# Side-chain replacements in a minibinder against a tetracyclin repressor-like C-terminal domain-containing protein

The target was a tetracyclin repressor-like C-terminal domain-containing protein from unclassified Acidobacteriota.

Target sequence: MTAGALVQRFGSKRELVRAQARYAAATGDIGFGAPRTARLSSPLRALRAVTAVHAKLAESPCAALRNLAYLQNDLADPVLRRHLLRLGRAARARYEQLLADAVLSGELRADTDVRALARMIEVTLGGSYLAWTLYREGPAATHLRKDLDATLRPYLRRGVERAGS

Starting binder: MSEEELEEIAKRYLKAFEKAAEKYEEARKEGSEDVDIAFIALAEVEVPFLMMPPEVRKFILRKMEEQ

Predicted structure:
């Protein structure tokens, strides 16, 4: 459905906002918690794409520092913190879904604690971002990818690990 | 920042949401491989939202609650 068809179909700003809320609910909390409706050939490859999303916030050191200042403000503001909390809960739940799928697909060890690993991924992405703003060595996306891969490495099923990567 | 400028920013936010919804529906119909549809919404809607100044974000959130 095109953007023009959406506008014509709904007819008003109020109706469009309501449709967006219904769409967000159908796909999960603001898209992160979207119900799984498609089979992924590699859940881990899909999970790794989250680093590129985070890297959008760190296109330059100046942009990354500005976004950290916003985060500091948001953590102190009850309205903005509530929104961040909703996003964080949705992100962790999505990581859990992808990790569980990776266990079932054989990419991850069967004994993987997906809930604990999802939490560690959340911490790793945040910490990697912060560390990059300090050290600024190479593109942020490269740094985030390396740290995510290091976090996942102990849980990869033996035949799946790559030497040197 | 004037209320008129804030309204224009809110309209652009809504357009980004429409675009994300269209990308999600297209990916869903085609059974996209190795791309998490939720990360499309994160990249197209939430990241641009988080990059807005706090007062702009609070304005948008308030407008969405009024609807």
């Amino acid at each position: 459905m095109t953007a023009g068809a959406l506008v014509q179909r709904f007819g008003s700003k109020r109706e469009l906002v309501r449709a967006q809320a219904r769409y967000a609910a159908a796909t999960g909390d603001i898209g992160f918690g979207a119900p799984r409706t498609a089979r992924l050939s590699s859940p881990l490859r899909a999970l790794r794409a989250v680093t590129a999303v985070h890297a959008k916030l760190a296109e330059s050191p100046c942009a990354a520092l500005r976004n950290l200042a916003y985060l500091q403000n948001d953590l102190a503001d009850p309205v903005l913190r509530r929104h961040l909390l909703r996003l964080g809960r949705a992100a962790r739940a999505r990581y859990e879904q992808l990790l569980a799928d990776a266990v079932l697909s054989g990419e991850l060890r069967a004994d993987t604690d997906v809930r604990a690993l999802a939490r560690m991924i959340e911490v790793t992405l945040g910490g990697s971002y912060l560390a990059w703003t300090l050290y600024r060595e190479g593109p942020a996306a490269t740094h985030l990818r390396k740290d995510l891969d290091a976090t996942l490495r102990p849980y990869l099923r033996r035949g799946v690990e790559r030497a040197g990567s | 920042m004037s209320e008129e400028e804030l309204e224009e920013i809110a309209k652009r936010y809504l357009k980004a949401f429409e675009k994300a919804a269209e990308k999600y529906e297209e990916a869903r119909k085609e059974g996209s491989e190795d791309v998490d549809i939720a990360f499309i919404a994160l990249a197209e809607v939430e990241v641009p939202f988080l990059m807005m100044p706090p007062e702009v974000r609070k304005f948008i959130l308030r407008k969405m609650e009024e609807q």

All structures and outcomes here were computed, and none was confirmed by experiment.

## Y24W/E33D/M52I

Binder Tyr24 had no stable partner, while Glu33 and Met52 grazed target Ser41 and Tyr70, respectively. The mutant was predicted to impair binding, so the starting design remained the incumbent. The binder docked differently, with Trp24 brushing target Ile30, and these faint contacts did not explain the loss.

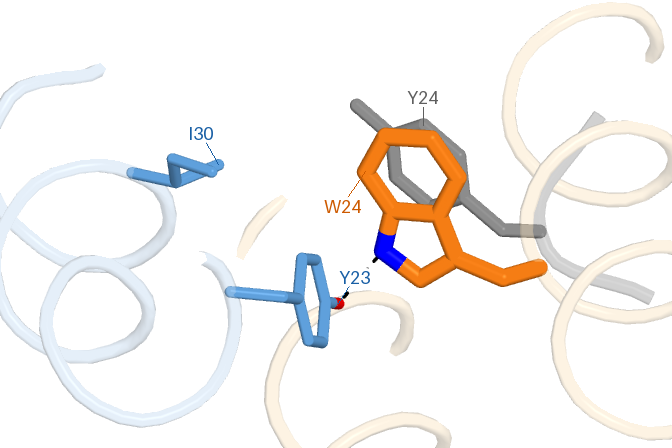
Y24W near target Tyr23 and Ile30, with the old binder overlaid on the new pose (old side chain gray, new orange, target residues blue). Throughout, dashed lines are the polar contacts of just the one model drawn; some don't hold up in repeat predictions, and the text doesn't count them.

## A21T/E22R/D34E/V35T

Of these binder residues, only Ala21 reached the target, lightly, at Tyr23. Computed binding hardly moved, and the incumbent stayed. None of the new side chains found a steady partner, which probably explains the indifference.

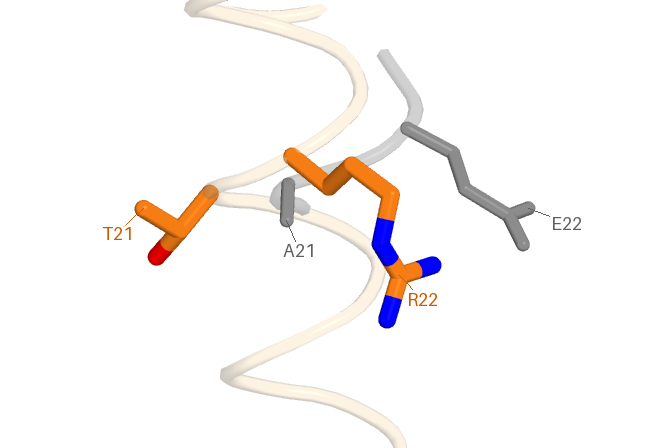
E22R and A21T, with the old binder overlaid on the new pose and no target residue close enough to draw.

## D36N/I37D/E44A

Binder Asp36 skimmed target Ala46 and Leu98, while Ile37 and Glu44 held no lasting contact. This mutant was expected to be a stronger binder and became the incumbent.

Asn36 hydrogen-bonded to the backbone of target Leu40 and packed against Leu40 and Ala46. Asp37 came near target Arg36 and Arg39, and Ala44 brushed target Val53. Moving negative charge away from nonpolar surface and toward arginines plausibly helped, though no replacement could be credited alone.

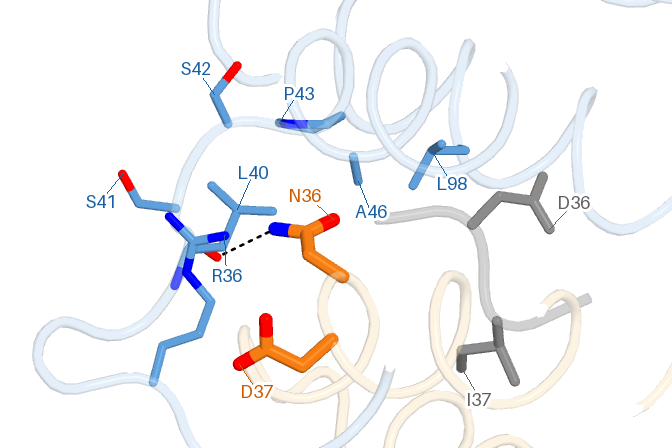
D36N and I37D beside target Arg36, Leu40 and Ala46, with the old binder overlaid on the new pose.

## M1A/M52V

Binder Met1 had no steady contact, and Met52 only grazed target Tyr70. Computed binding went down, and both methionines were retained. Val52 met target Gln20 in a shifted pose, and binder Phe49 traded target His83 for Leu87. Both β-branched residues tried at 52 accompanied losses, hinting that this loop position disliked them.

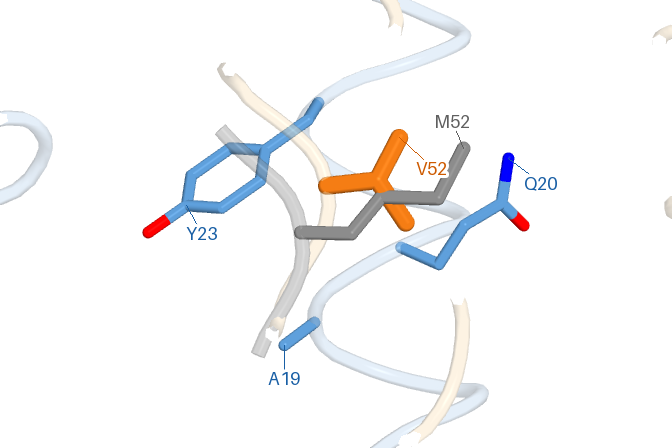
M52V with target Ala19, Gln20 and Tyr23.

## D34V/V47A/K58Y

Binder Asp34 and Lys58 formed salt bridges with target Arg39 and Asp77, and binder Val47 lay against target Val53, His54 and Leu57. The replacements were predicted to be harmful and were dropped. Both bridges vanished, Tyr58 kept only the packing on target Leu80, and Ala47 moved to target Phe32. Lost charge pairs and a smaller hydrophobic anchor could each have contributed.

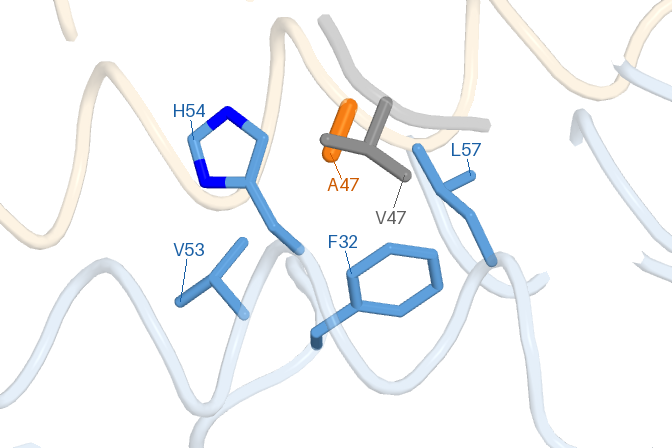
V47A with target Phe32, Val53, His54 and Leu57.

## P48D/L61I

Binder Pro48 lacked a steady partner, and Leu61 rested on target His83. The pair was predicted to be advantageous and was carried forward.

Asp48 formed a salt bridge with target Lys56, while Ile61 kept the His83 contact. The new charge pair was a likely contributor, and removing a proline may also have steadied the binder's second helix. As the pose adjusted, binder Ala16 gained target Phe32, although binder Asn36 lost its backbone hydrogen bond.

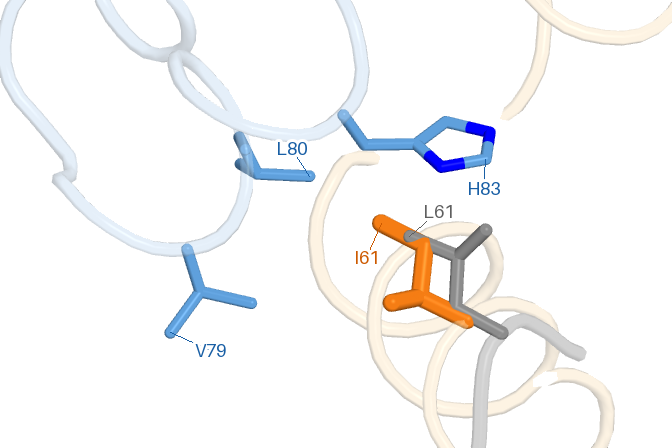
L61I with target Val79, Leu80 and His83.

## N36M/E46N

Binder Asn36 sat against target Leu40, Ser42, Pro43 and Ala46, and binder Glu46 paired with target Arg94. A weaker binder was expected from this mutant, leaving the incumbent in place. Met36 kept those neighbors, but the shorter, neutral Asn46 barely reached Arg94. The broken salt bridge was a likely cost, as was binder Asp37 losing its hydrogen bond to the target backbone.

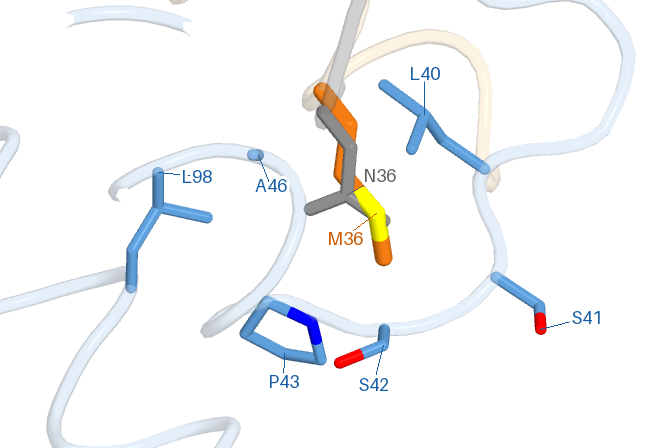
N36M with target Leu40, Ser42, Pro43 and Ala46.

## Y13Q/N36H/D37T/R57K

Binder Tyr13 had no firm contact, Asn36 and Asp37 engaged the target loop around Leu40, and Arg57 paired with target Asp74. The set was predicted to be tolerated but did not displace the incumbent. His36 hydrogen-bonded to target Ser41, Thr37 disengaged, and Lys57 kept the bridge while adding target Leu80. Gains and losses may have canceled.

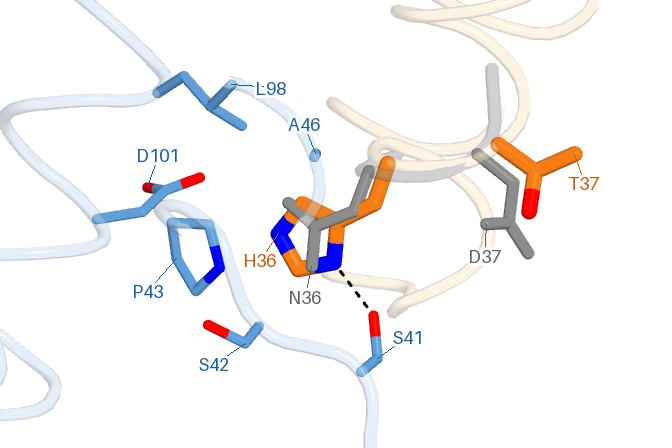
N36H and D37T near target Ser41, Ser42 and Leu98, with the old binder overlaid on the new pose.

## E46L/V47I/K58E

Binder Glu46 and Lys58 bridged to target Arg94 and Asp77, and binder Val47 packed among target Val53, His54, Lys56 and Leu57. Computed binding fell sharply, and the mutant was discarded. It could not be placed reliably, so its contacts were unknown. In the earlier pose, Leu46 would have forfeited one salt bridge and Glu58 would have turned another into repulsion.

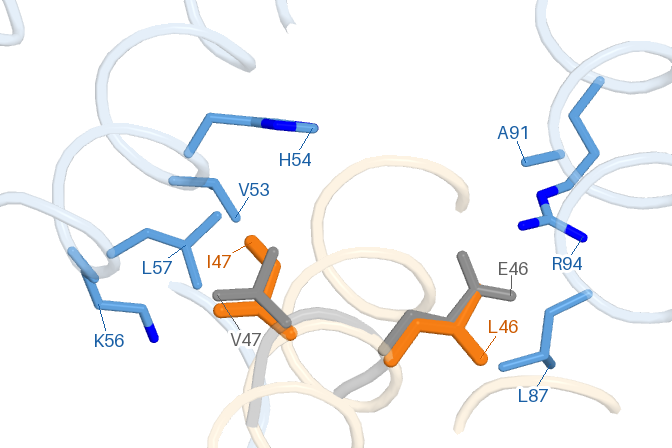
V47I and E46L near target Val53, Leu57 and Arg94, with the mutant overlaid on the earlier design's pose.

## A21T/I40V/R57K/R62E

Binder Ile40 touched target Leu40, Ala46, Ala49 and Val50, and binder Arg57 paired with target Asp74. Binder Ala21 and Arg62 had no steady partners. Together the replacements were predicted to improve binding, giving a new incumbent.

Val40 gave up only Val50, and Lys57 again added target Leu80 to its bridge. Thr21 and Glu62 stayed unengaged. Binder Asn36 regained its backbone hydrogen bond, while binder Phe17 and Leu50 reached target Leu87 and Leu84. The smaller valine may have eased the fit, since A21T and R57K had each appeared in mutants with no net gain, but it was never tested alone.

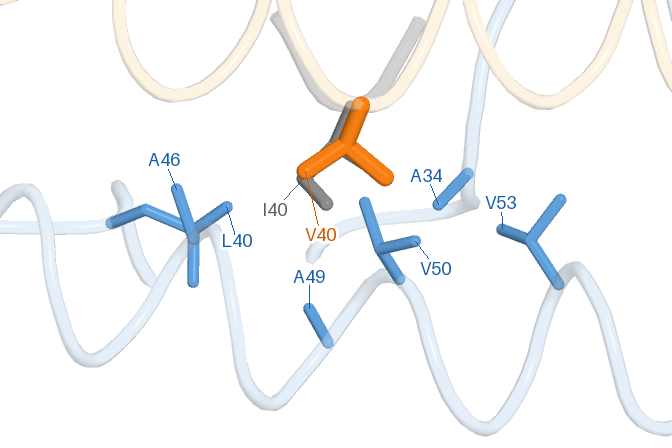
I40V with target Leu40, Ala46, Ala49 and Val50.

## A20G/L42P/F49R/I61F

Binder Ala20 had no stable contact, and Leu42 leaned on target Arg94. Binder Phe49 covered target His83, Leu84 and Leu87, while Ile61 met target Val79, Leu80 and His83. This combination was predicted to be severely damaging and was rejected.

The pose slid, bringing Arg49 and Phe61 to target Tyr23 and Pro42 to target Phe32. Arginine probably suited the leucine-rich patch poorly, and glycine and proline both tend to destabilize helices.

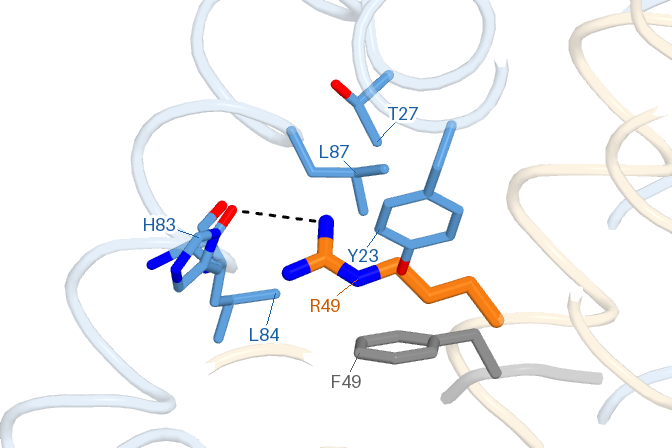
F49R near target Tyr23, His83, Leu84 and Leu87, with the old binder overlaid on the new pose.

## V40D/L50Y

Binder Val40 nestled against target Leu40, Ala46 and Ala49, and binder Leu50 touched target Leu84. The mutant was expected to be a much weaker binder, so the incumbent stood. Tyr50 kept Leu84, but Asp40 only skimmed its alanine and valine neighbors. Taking a carboxylate out of water with no compensating partner is costly, making Asp40 the likelier culprit.

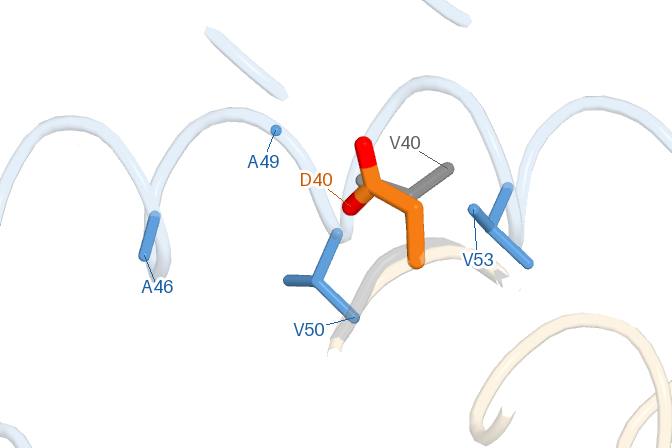
V40D near target Ala46, Ala49, Val50 and Val53, with the old binder overlaid on the new pose.

## K19E/D37T

Binder Lys19 hydrogen-bonded to the backbone of target Gly28, and binder Asp37 engaged target Arg36 and the Leu40 backbone. The replacements were predicted to be harmless, though they were not adopted. Glu19 let go, and Thr37 kept only the backbone bond, suggesting that the Gly28 contact and Arg36 salt bridge contributed little.

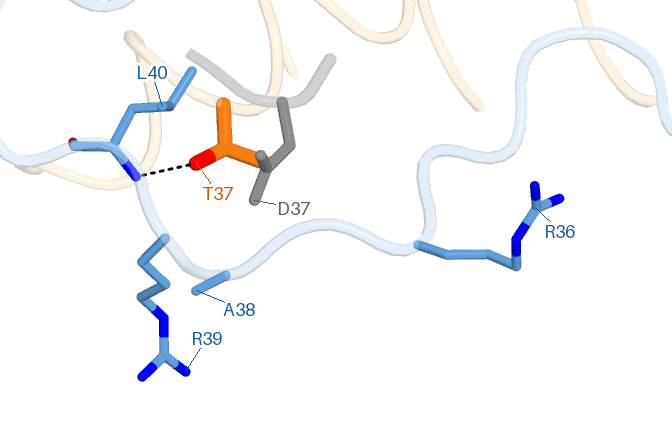
D37T with target Arg36, Arg39 and Leu40.

## K19E/D34E/D37E/A41N

Binder Lys19, Asp34 and Asp37 held target Gly28, Arg39 and Arg36, respectively, and binder Ala41 grazed target Phe32 and Gly33. Computed binding stayed about level, and the incumbent was kept. Glu19 and Glu34 disengaged, Glu37 packed against target Arg39 and Leu40, and Asn41 remained marginal. The loop's salt bridges seemed dispensable, although new packing by binder Arg12 and Tyr13 on target Phe32 may have compensated.

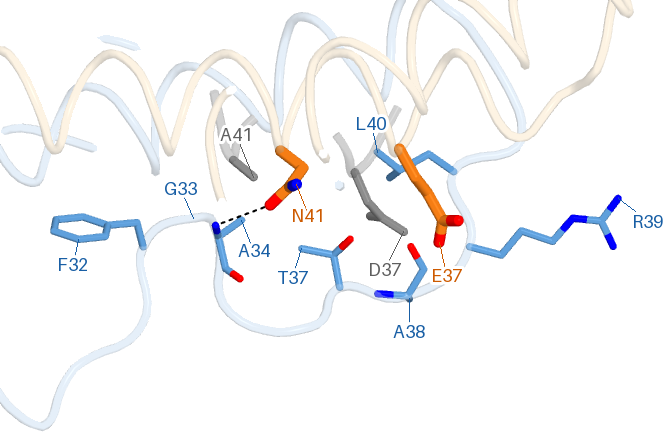
D37E and A41N with target Gly33, Ala34, Arg39 and Leu40.

## N36D/D37I/V40I/D48P

Binder Asn36, Asp37 and Val40 all contacted target Leu40, and binder Asp48 paired with target Lys56. Restoring the starting residues was predicted to impair binding, and the incumbent survived. Asp36 hydrogen-bonded to target Ser41 and Ser42, but all the replaced positions lost their hold on Leu40 or Lys56 as the pose shifted. This supported the earlier replacements as a group.

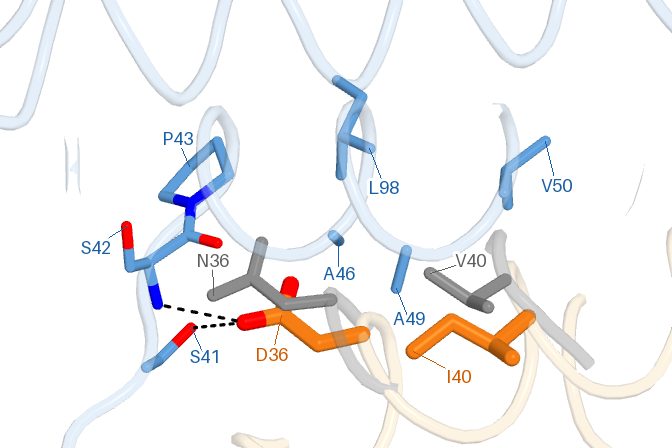
N36D and V40I with target Ser41, Ser42, Ala49 and Val50.

## A20Y/F39E/V45W

Binder Phe39 sat among target Leu47, Val50, Arg94, Tyr95 and Leu98. Binder Val45 touched target Phe32, and Ala20 had no steady partner. Computed binding declined, and the mutant was set aside.

Tyr20 reached target Gly33, and Trp45 moved to target Leu87. Glu39 gained a salt bridge with Arg94 but lost Leu47 and Val50, so the charge pair probably could not repay the lost aromatic packing.

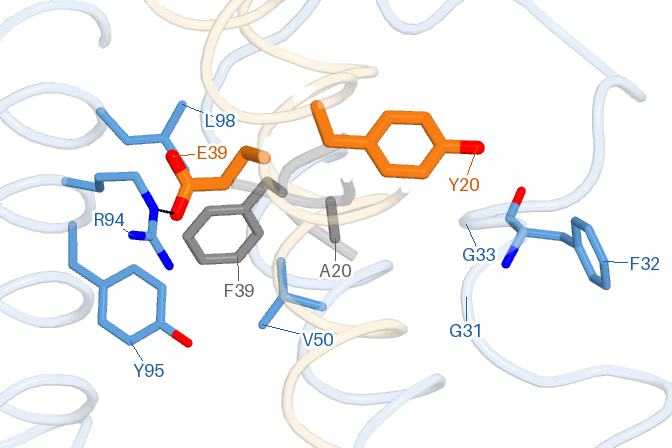
F39E and A20Y with target Gly33, Val50, Arg94, Tyr95 and Leu98.

## D34E/A41N/I61L

Binder Asp34 paired with target Arg39, Ala41 brushed target Phe32 and Gly33, and Ile61 met target Val79, Leu80 and His83. The changes were predicted to be neutral and were not kept. Glu34 preserved the bridge, Asn41 hydrogen-bonded to the backbone of target Ala34, and Leu61 retained only His83. Leucine's apparent adequacy hinted that P48D had mattered more than L61I earlier.

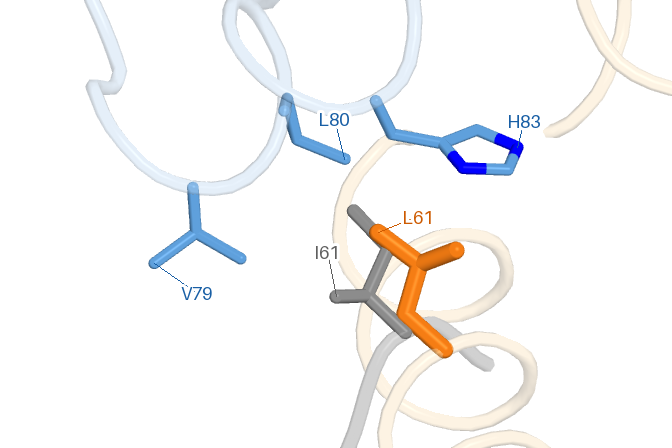
I61L with target Val79, Leu80 and His83.

## E33L/D37E/M64E

Binder Glu33 skimmed target Leu40 and Ser41, Asp37 engaged target Arg36 and Leu40, and Met64 rested on target His83. The mutant was expected to bind about as well as the incumbent, which stayed. Leu33 remained marginal, Glu37 kept the backbone bond but lost Arg36, and Glu64 paired with target Arg86. These peripheral positions apparently accepted varied chemistry.

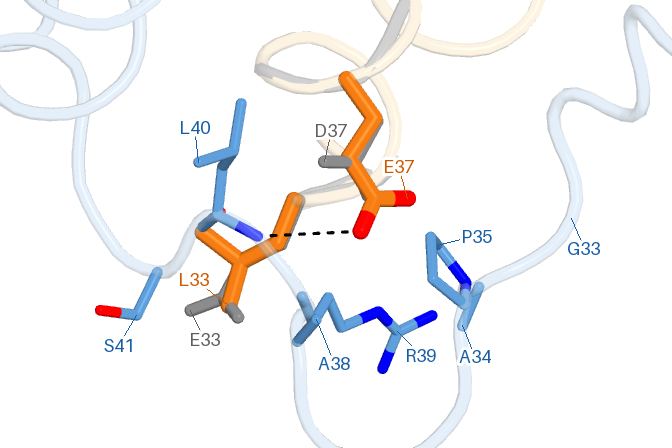
D37E and E33L with target Pro35, Leu40 and Ser41.

## The resulting design

The best design carried A21T/D36N/I37D/I40V/E44A/P48D/R57K/L61I/R62E. It was expected to be a much stronger binder than the start, and its interface was modelled with confidence.

Final binder: MSEEELEEIAKRYLKAFEKATEKYEEARKEGSEDVNDAFVALAAVEVDFLMMPPEVKKFIIEKMEEQ

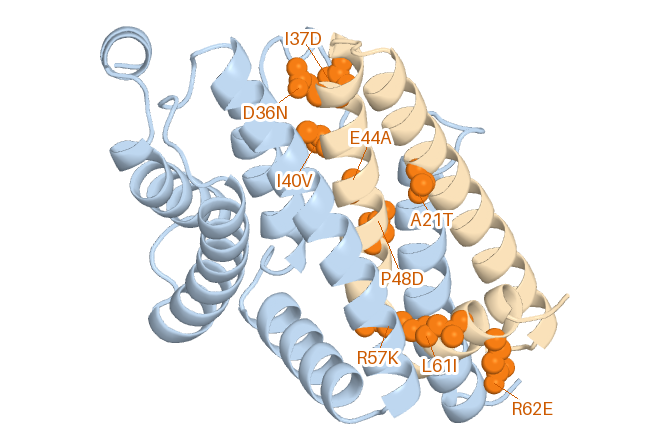
The final complex, with the target pale blue, the binder pale orange and side chains that differ from the start as orange spheres.

## What this target wants from a binder

The predictions favored a nonpolar core on the binder's second helix: aromatic Phe39 against target Leu47, Val50, Tyr95 and Leu98; compact Val40 against target Ala46 and Ala49; Val47 against target Val53 and Leu57; and Phe49 against target Leu84 and Leu87. An aliphatic residue at binder position 61 extended this packing to target His83.

Around the core, they favored complementary charges, with binder Glu46 facing target Arg94, Asp48 facing target Lys56, a basic residue at 57 facing target Asp74, and Lys58 facing target Asp77. Asparagine or histidine at binder position 36 could hydrogen-bond to the neighboring target loop, while positions 19, 33, 34, 37, 41 and 64 were more forgiving.

The predictions argued against charges at binder positions 39, 40 and 49, losing the charges at 46, 48 and 58, proline within the second helix, and β-branched residues at 52. Because every mutant combined replacements, each preference remained an inference.